# Mutating a nanobody against acyl-protein thioesterase 1

The target is acyl-protein thioesterase 1 from Candida albicans: MSVSAIRIPANGSSAKAAVIFLHGLGDSGDGWSWLPQLVSQSKLINDPINYVFPNAPKIPVTINNGFAMPAWFDIYELGNPHAKQDVTGFFKSCEVLKEFILEQHNKFNIPLEKIIIGGFSQGAAISLATLALLDTKIGGCVALSGFCPVRNEITDRYNKNPGVNFDTPIFQGHGTVDPVINYDYGKQTSELYKQLGFKNLKFNTYEGVAHSASEEELADVIKFIKNIVEK

The starting nanobody, numbered sequentially along its chain: EVQLVESGGRLVRTGGSLRLSCAASGSTFSSYDMGWFRQAPGKEREVVALISSIVGNTWHADFVKGRFTISRDNAKNTVYLQMNSLKPEDTAVYYCAAYRSGRFYYYWGQGTQVTVSS

Here is the predicted structure of the unmutated complex.
């Protein structure tokens, strides 16, 4: 694997599904490693799930005066879709996420339709784009406070080689007062993916929520995971 | 596990200025995003301004743009709200908040009352 990850294997029986979740800028896989316990405490999902929380590499980040921090791609202006974008780093991180999808399928024998990818902020952006670029159909995608910094490049790639996830369920959630990734940027991203042909994308609005995942949003995410894992 | 104490709220005239302060204690202040929220009587709490931990990137609600400015001083563990050109509709309890990006939990202060008279 190109990066390390926090891995929380299913309890007891062999896993029947996997959730691979990417953190945001400056965070880590451990920053989200509480999610499996939250899912377990909900009592909503009985099937055993492998959880994987990949750690972004520490790279120089332009907005951080060039100092290294965990990041999936470089950021020149935070939350500005018209700024210069690290296109090469962005798509390289999409390939990293593909590595973890293949690991769960090939090593742990998880059916592809039982693999869910997702992320928060930068991680959500990578997860949405990876879904578009996959040549294998997976179970679903969760994008929390997500965006698309590479709308022209992803559109060009998808039009030249349309993928197989056009009807794969997508949960996209966004707070209305997000000061980092403006709500309208998130909504425009959902519109982009619908225009590309992703017909099972649901954009969920969380009133008064900033750049965070609220308890209400997480409860909705758990229901989304249940519907994929236990159908 | 960060504690927040607001100060500086008082009665001011329409057109006046006021600076609110929020002192933080406990965990490392520099790693938190910070914000100012307000709640007028009978209204929902609403965000006024936010400032990120990473480069101090700011966001201001449209109803305060050009009038209010959020800032932070990591050496003093303090976030500020400079309020200029105050209007009676700015009358509210102002709350300081701290959070980490991605987390669902906010830490809140107890609030400070701002009253703008005509």
């Amino acid at each position: 694997m190109s990066v390390s990850a926090i891995r929380i294997p299913a309890n007891g029986s062999s896993a029947k599904a996997a959730v691979i979740f990417l953190h945001g800028l400056g965070d880590s896989g451990d920053g989200w490693s509480w999610l499996p316990q939250l899912v377990s405490q909900s009592k909503l999902i009985n099937d055993p799930i492998n959880y994987v929380f990949p750690n972004a590499p520490k790279i120089p980040v332009t907005i951080n005066n060039g100092f290294a921090m965990p990041a999936w791609f470089d950021i020149y202006e935070l939350g500005n879709p018209h700024a210069k974008q690290d296109v090469t780093g962005f798509f390289k991180s999409c390939e990293v996420l593909k590595e973890f999808i293949l690991e769960q399928h090939n090593k742990f024998n998880i059916p592809l339709e039982k693999i869910i990818i997702g992320g928060f902020s930068q991680g959500a952006a990578i997860s949405l784009a990876t879904l578009a670029l996959l040549d294998t159909k997976i179970g679903g995608c969760v994008a929390l406070s997500g965006f698309c910094p590479v709308r022209n490049e992803i559109t060009d790639r998808y039009n030249k080689n349309p993928g197989v996830n056009f009807d794969t369920p997508i949960f996209q959630g966004h707070g209305t007062v997000d000061p980092v990734i403006n709500y309208d940027y998130g909504k425009q991203t959902s519109e982009l993916y619908k225009q590309l042909g992703f017909k099972n994308l649901k954009f969920n609005t969380y009133e008064g929520v900033a750049h965070s995942a609220s308890e209400e949003e997480l409860a909705d995410v758990i229901k989304f995971i249940k519907n994929i894992v236990e159908k | 596990e960060v504690q927040l104490v607001e100060s500086g709220g008082r009665l001011v005239r329409t057109g006046g200025s006021l600076r609110l302060s929020c002192a933080a204690s406990g965990s490392t202040f520099s790693s938190y995003d910070m914000g100012w929220f307000r709640q007028a009587p009978g209204k929902e709490r609403e965000v006024v301004a936010l400032i990120s931990s990473i480069v101090g990137n700011t966001w201001h609600a449209d109803f305060v743009k050009g009038r209010f400015t959020i800032s932070r001083d990591n050496a003093k563990n303090t976030v500020y709200l400079q309020m200029n050109s105050l209007k009676p509709e700015d009358t509210a309890v102002y709350y300081c908040a701290a959070y980490r990006s991605g987390r669902f939990y906010y830490y809140w202060g107890q609030g400070t009352q701002v009253t703008v008279s005509s």

All structures and outcomes here come from computational predictions of the interface, not from measurements.

## Arg103 to Tyr

Q: The starting binder has no reliable pose, so the contacts of its CDR3 residue Arg103 are unknown. Is a Tyr variant worse at binding?

A: No, the two are predicted to be comparable. The pose stays uncertain, and the starting design remains the parent sequence.

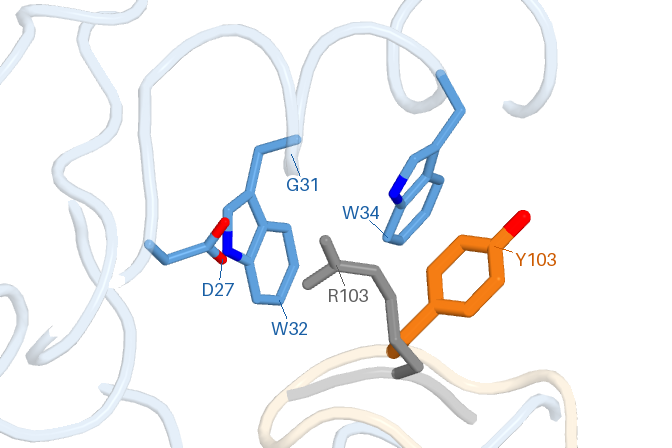
Arg103 to Tyr, with the old side chain gray, the new one orange, and target residues Asp27, Gly31, Trp32 and Trp34 blue. These views use one predicted model apiece and draw its polar contacts as dashes; only those that persist from model to model count as bonds in the text.

## Arg103 to Ser

Q: How would binding shift if the same Arg103 became a small, neutral Ser?

A: It is not expected to shift. This candidate also lacks a dependable pose, and Arg stays.

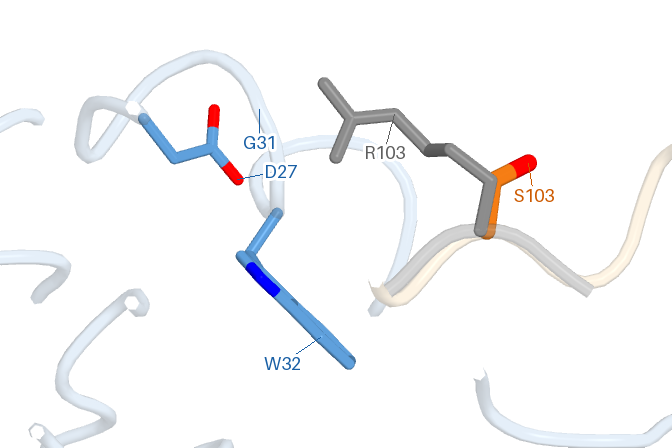
Arg103 to Ser, with target Asp27, Gly31 and Trp32.

## Phe104 to Pro

Q: The binder's neighboring Phe104 likewise has no assignable contacts. What does mutating it to Pro do?

A: It strengthens predicted binding and joins the parent sequence. A pose emerges, with Pro104 against the target's Trp34, Ser214 and Leu218. Proline restricts the backbone, which may hold CDR3 in a shape that fits.

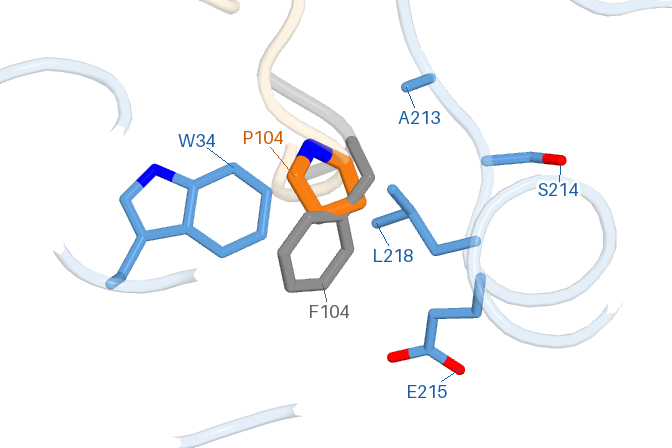
Phe104 to Pro, with target Trp34, Ser214 and Leu218.

## Trp59 to Gln

Q: Trp59, in CDR2, rests on the target's Val177 and Pro179. Does a Gln variant bind worse than the parent sequence?

A: Yes, it is predicted to, so Trp stays. Gln reaches the same residues, but the binder's Ile54, Ser101 and Arg103 each lose a contact. The broad ring probably seats the binder better on this nonpolar loop than a flexible amide does.

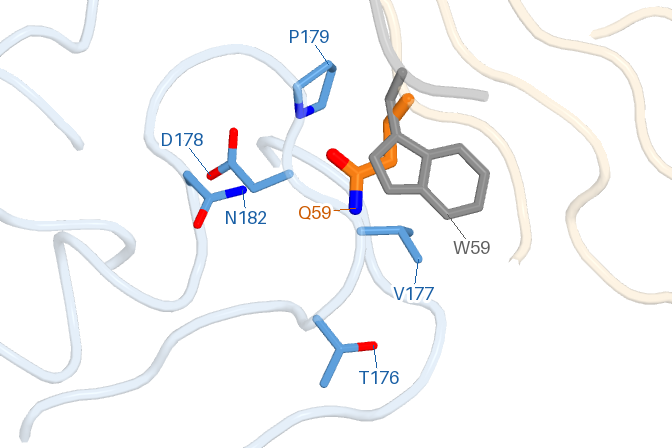
Trp59 to Gln, with target Val177 and Pro179.

## Ile54 to Trp and Gly102 to Thr

Q: Ile54 lies against the target's Leu25 and Leu78, while Gly102 forms backbone-to-backbone hydrogen bonds with target His211 and Ala213. How would binding shift with Trp54 and Thr102?

A: It is predicted to weaken sharply, and the pair is dropped. No reliable pose remains. Either larger side chain could crowd the interface, but their effects cannot be separated.

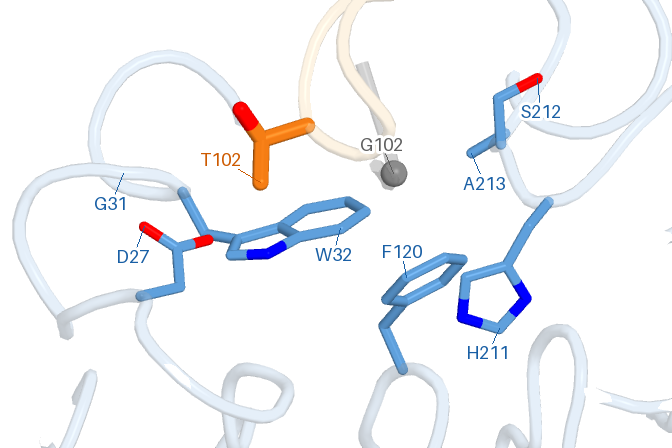
Gly102 to Thr, with target His211, Ser212 and Ala213.

## Asn57 to Phe

Q: Asn57, in CDR2, only grazes the target's Leu78, Pro179 and Val180. What does Phe do here?

A: It weakens modelled binding, so Asn stays. Phe settles against target Leu78 and Pro179, and CDR3 gains contact with target Glu215, but the binder's Leu50 and Trp59 both lose Pro179. The ring may displace its own neighbors.

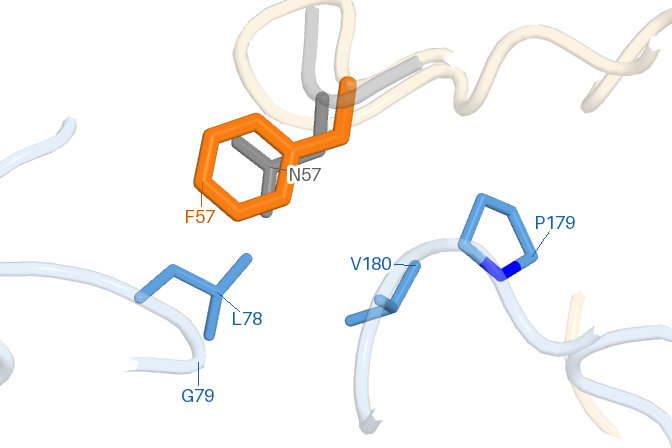
Asn57 to Phe, with target Leu78, Pro179 and Val180.

## Val55 to Gly

Q: Val55, also in CDR2, sits against the target's Ile63 and Leu78. Is a Gly variant worse at binding?

A: No, it is predicted to be better, and is carried forward. Gly only brushes those residues, but the binder's Ile54 now reaches target Met69, and its Asn57 hydrogen-bonds to the backbone of target Leu78. Removing a branched side chain may let the loop settle more favorably.

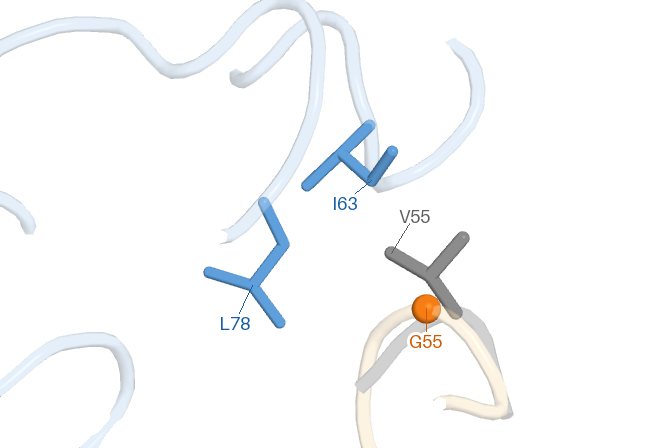
Val55 to Gly, with target Ile63 and Leu78.

## Ser101 to Asp and Gly102 to His

Q: In CDR3, Ser101 touches the target's Phe120, and Gly102 bonds to the backbone of target His211 and Ala213. How would binding shift with Asp101 and His102?

A: It is expected to weaken greatly, and neither is kept. Asp101 retains Phe120 but sits near the target's Asp27, another negative charge. His102 trades the old backbone bonds for contacts with target Asp27, Gly31, Trp32 and Trp34, while the binder's Arg103 loses its salt bridge to Asp27. Repulsion and bulk could both contribute.

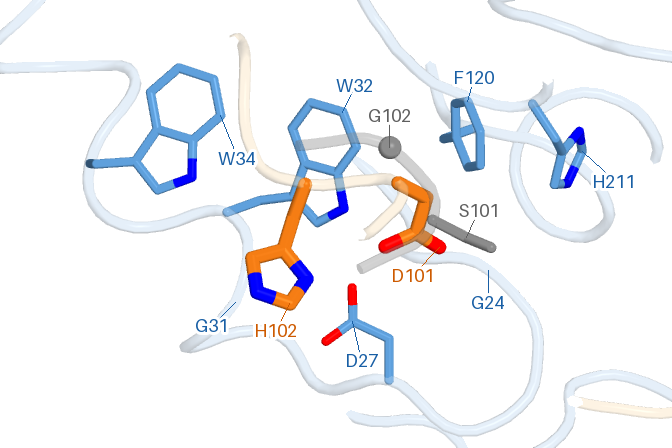
Ser101 to Asp and Gly102 to His, with target Asp27, Trp34, Phe120 and His211.

## Asn57 to Pro and Arg103 to Ser

Q: Asn57 hydrogen-bonds to the target backbone at Leu78 and Pro179. Arg103 pairs with target Asp27 and bonds to the backbone of target Gly31. What do Pro57 and Ser103 do together?

A: They weaken predicted binding and are set aside. Pro57 leans on Leu78, and Ser103 only skims target Trp34, Ser212 and Ala213. Losing polar bonds at either position could explain the decline.

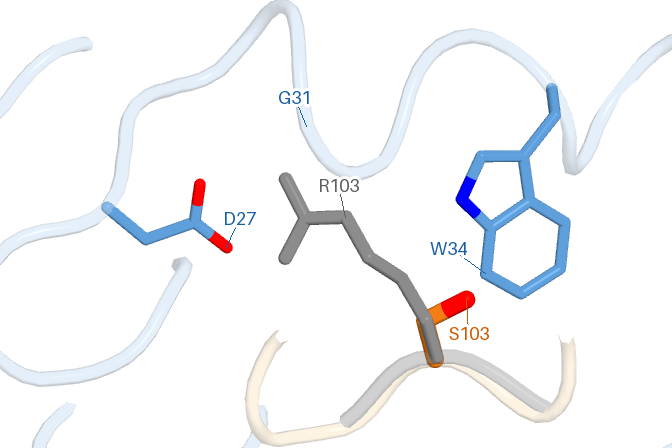
Arg103 to Ser, with target Asp27, Gly31 and Trp34.

## Asn57 to Pro

Q: Is binding worse if only Asn57, with its bonds to target Leu78 and Pro179, becomes Pro?

A: Yes, the prediction is worse, and the parent sequence stands. Pro touches Leu78 but cannot donate hydrogen bonds. The binder's Tyr105 gains a bond to target Glu215, while contacts with target Ala210 and Met69 disappear. In this sequence, the losses apparently outweigh the gain.

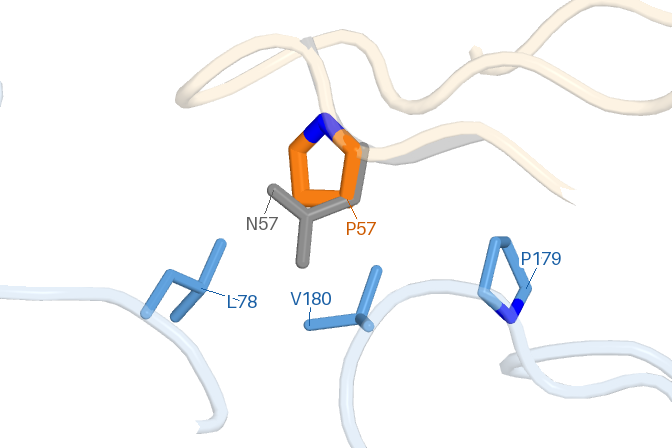
Asn57 to Pro, with target Leu78, Pro179 and Val180.

## Tyr32 to Leu and Arg103 to Ser

Q: Tyr32, in CDR1, makes no consistent contact, whereas Arg103 engages the target's Asp27 and Gly31. How would binding shift with Leu32 and Ser103?

A: It is predicted to strengthen, and both enter the parent sequence. Leu32 finds no steady partner either, and Ser103 gives up the salt bridge for a light touch on target Ser212 and Ala213. The contacts do not explain the gain, and neither mutation can take sole credit.

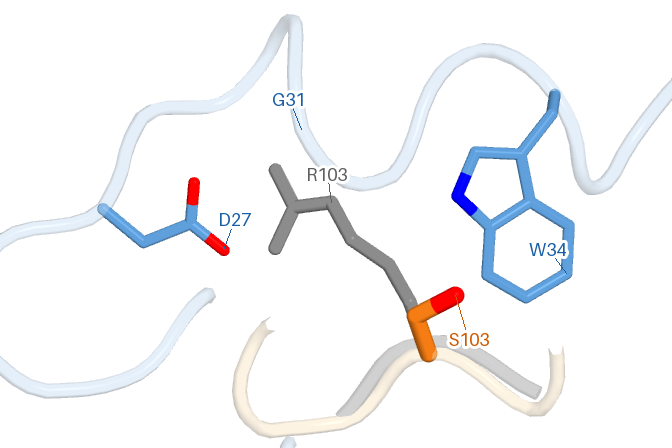
Arg103 to Ser, with target Asp27, Gly31 and Trp34.

## Ser52 to Ala

Q: Ser52, in CDR2, just reaches the target's Val180. What does Ala do to binding?

A: Nothing notable: computed binding holds steady, and Ser stays. Ala grazes target Pro179 and Val180, while the binder's Asn57 loses its bond to Pro179. The Ser hydroxyl seems dispensable.

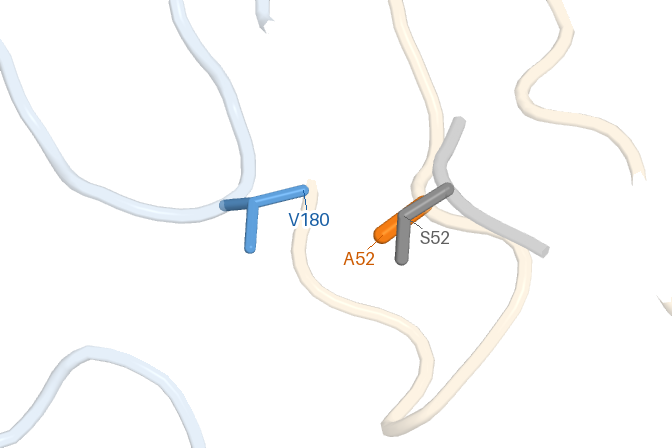
Ser52 to Ala, with target Val180.

## Ile54 to Asp

Q: Ile54 now nestles against the target's Leu25 and Met69. Is an Asp variant worse at binding?

A: Yes, it is predicted to be far worse, so Ile stays. The binder no longer has a dependable pose. Burying a charge against these greasy side chains would probably be costly.

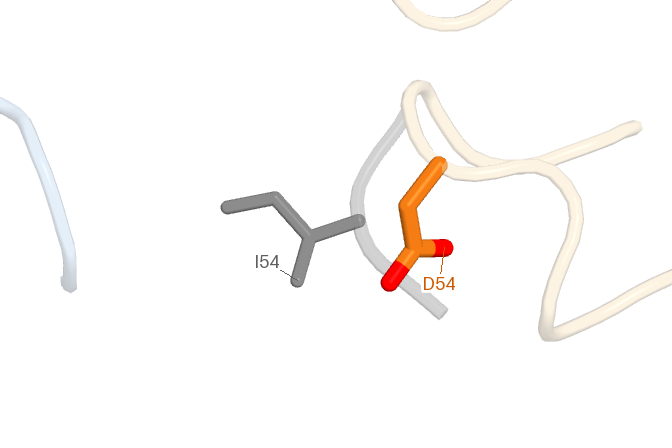
Ile54 to Asp, with the old binder laid onto the new pose and no target residue near enough to draw.

## Ser52 to Ala and Asn57 to Pro

Q: Ser52 brushes the target's Val180, and Asn57 bonds to the backbone of target Leu78 and Pro179. How would binding shift with Ala52 and Pro57?

A: No real shift is predicted, and the parent sequence is unchanged. Ala52 still only brushes Val180, while Pro57 fits against Leu78, Pro179 and Val180. That is broader packing than Pro made earlier, and it may offset the missing hydrogen bonds.

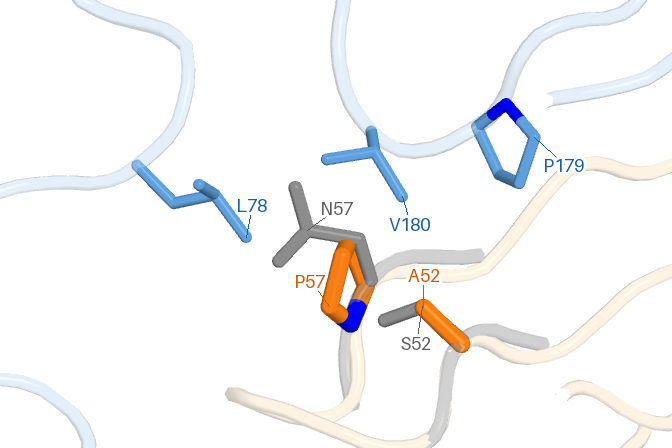
Ser52 to Ala and Asn57 to Pro, with target Leu78, Pro179 and Val180.

## Pro104 to Phe

Q: Pro104 rests on the target's Trp34, Ser214 and Leu218. What does Phe do in the current parent sequence?

A: It greatly weakens predicted binding, so Pro stays. Phe keeps those partners and adds target Glu215, but the binder's Ser101 loses target Phe120, and its Gly102 loses the bond to target Ala213. Loop shape appears to matter more here than extra contact.

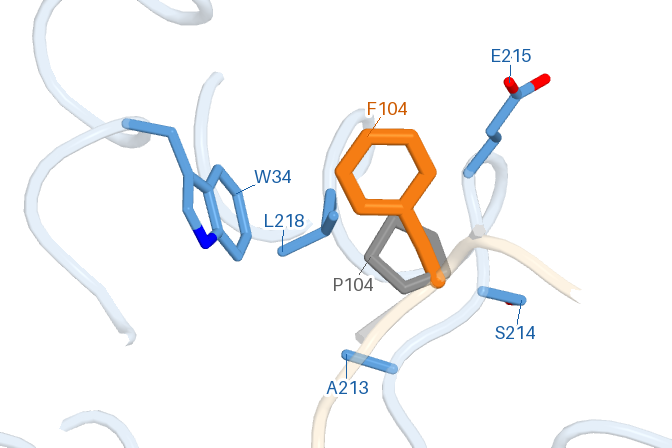
Pro104 to Phe, with target Trp34, Ser214, Glu215 and Leu218.

## Gly56 to Asn and Asn57 to Pro

Q: Gly56, in CDR2, has no stable partner, while Asn57 bonds to target Leu78 and Pro179. Is a candidate with Asn56 and Pro57 worse at binding?

A: No, it is modelled as comparable, and the parent sequence stays. Asn56 makes no lasting contact, and the binder's Ile54 loses target Met69. Pro57 again covers target Leu78, Pro179 and Val180, which may compensate.

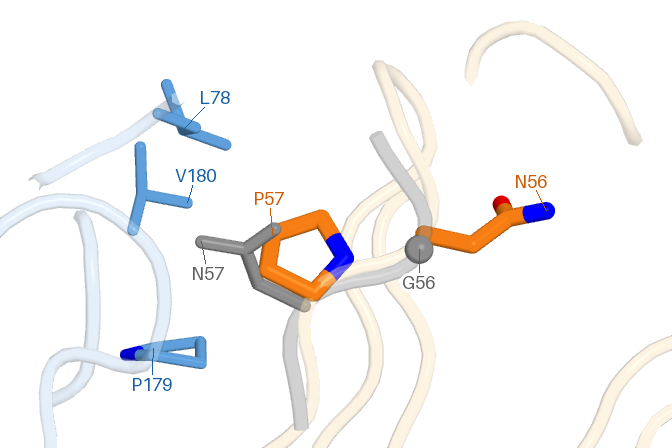
Gly56 to Asn and Asn57 to Pro, with target Leu78, Pro179 and Val180.

## The resulting design

The best design carries Tyr32 to Leu, Val55 to Gly, Arg103 to Ser and Phe104 to Pro. It is predicted to bind far better than the start, with moderate confidence in its interface.

Its sequence: EVQLVESGGRLVRTGGSLRLSCAASGSTFSSLDMGWFRQAPGKEREVVALISSIGGNTWHADFVKGRFTISRDNAKNTVYLQMNSLKPEDTAVYYCAAYRSGSPYYYWGQGTQVTVSS

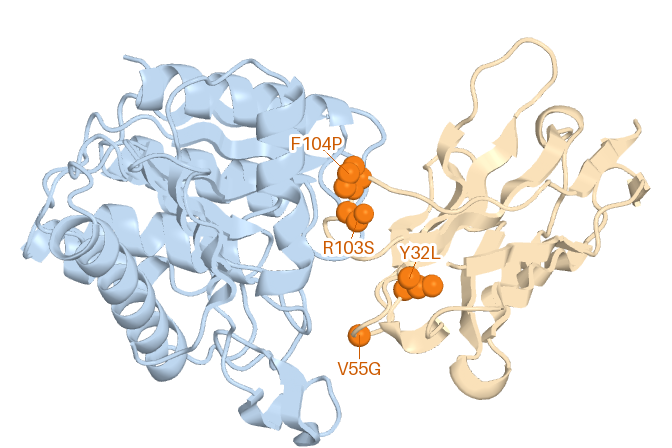
The final complex, with the target pale blue, the binder pale orange, and side chains that differ from the start as orange spheres.

## What this target wants

In CDR3, the predictions favor a rigid Pro104 against the target's Trp34, Ser214 and Leu218. Beside it, the binder's small Ser101 meets target Phe120, and Gly102 pairs with the target backbone at His211 and Ala213. A salt bridge from position 103 appears optional.

In CDR2, they favor hydrophobic side chains on nonpolar patches: Ile54 on target Leu25 and Met69, and Trp59 on target Val177 and Pro179. Gly is preferred to Val at 55. Position 57 suits a hydrogen-bonding Asn, with Pro tolerated in some sequences. The binder's Val47, Leu50, Tyr99 and Tyr106 also make contact but remain untested.

The predictions disfavor Asp at 54, Gln at 59, and Phe at 57 or 104. Enlarging Gly102 or placing an acid near target Asp27 also looks risky, although that evidence comes only from paired mutations.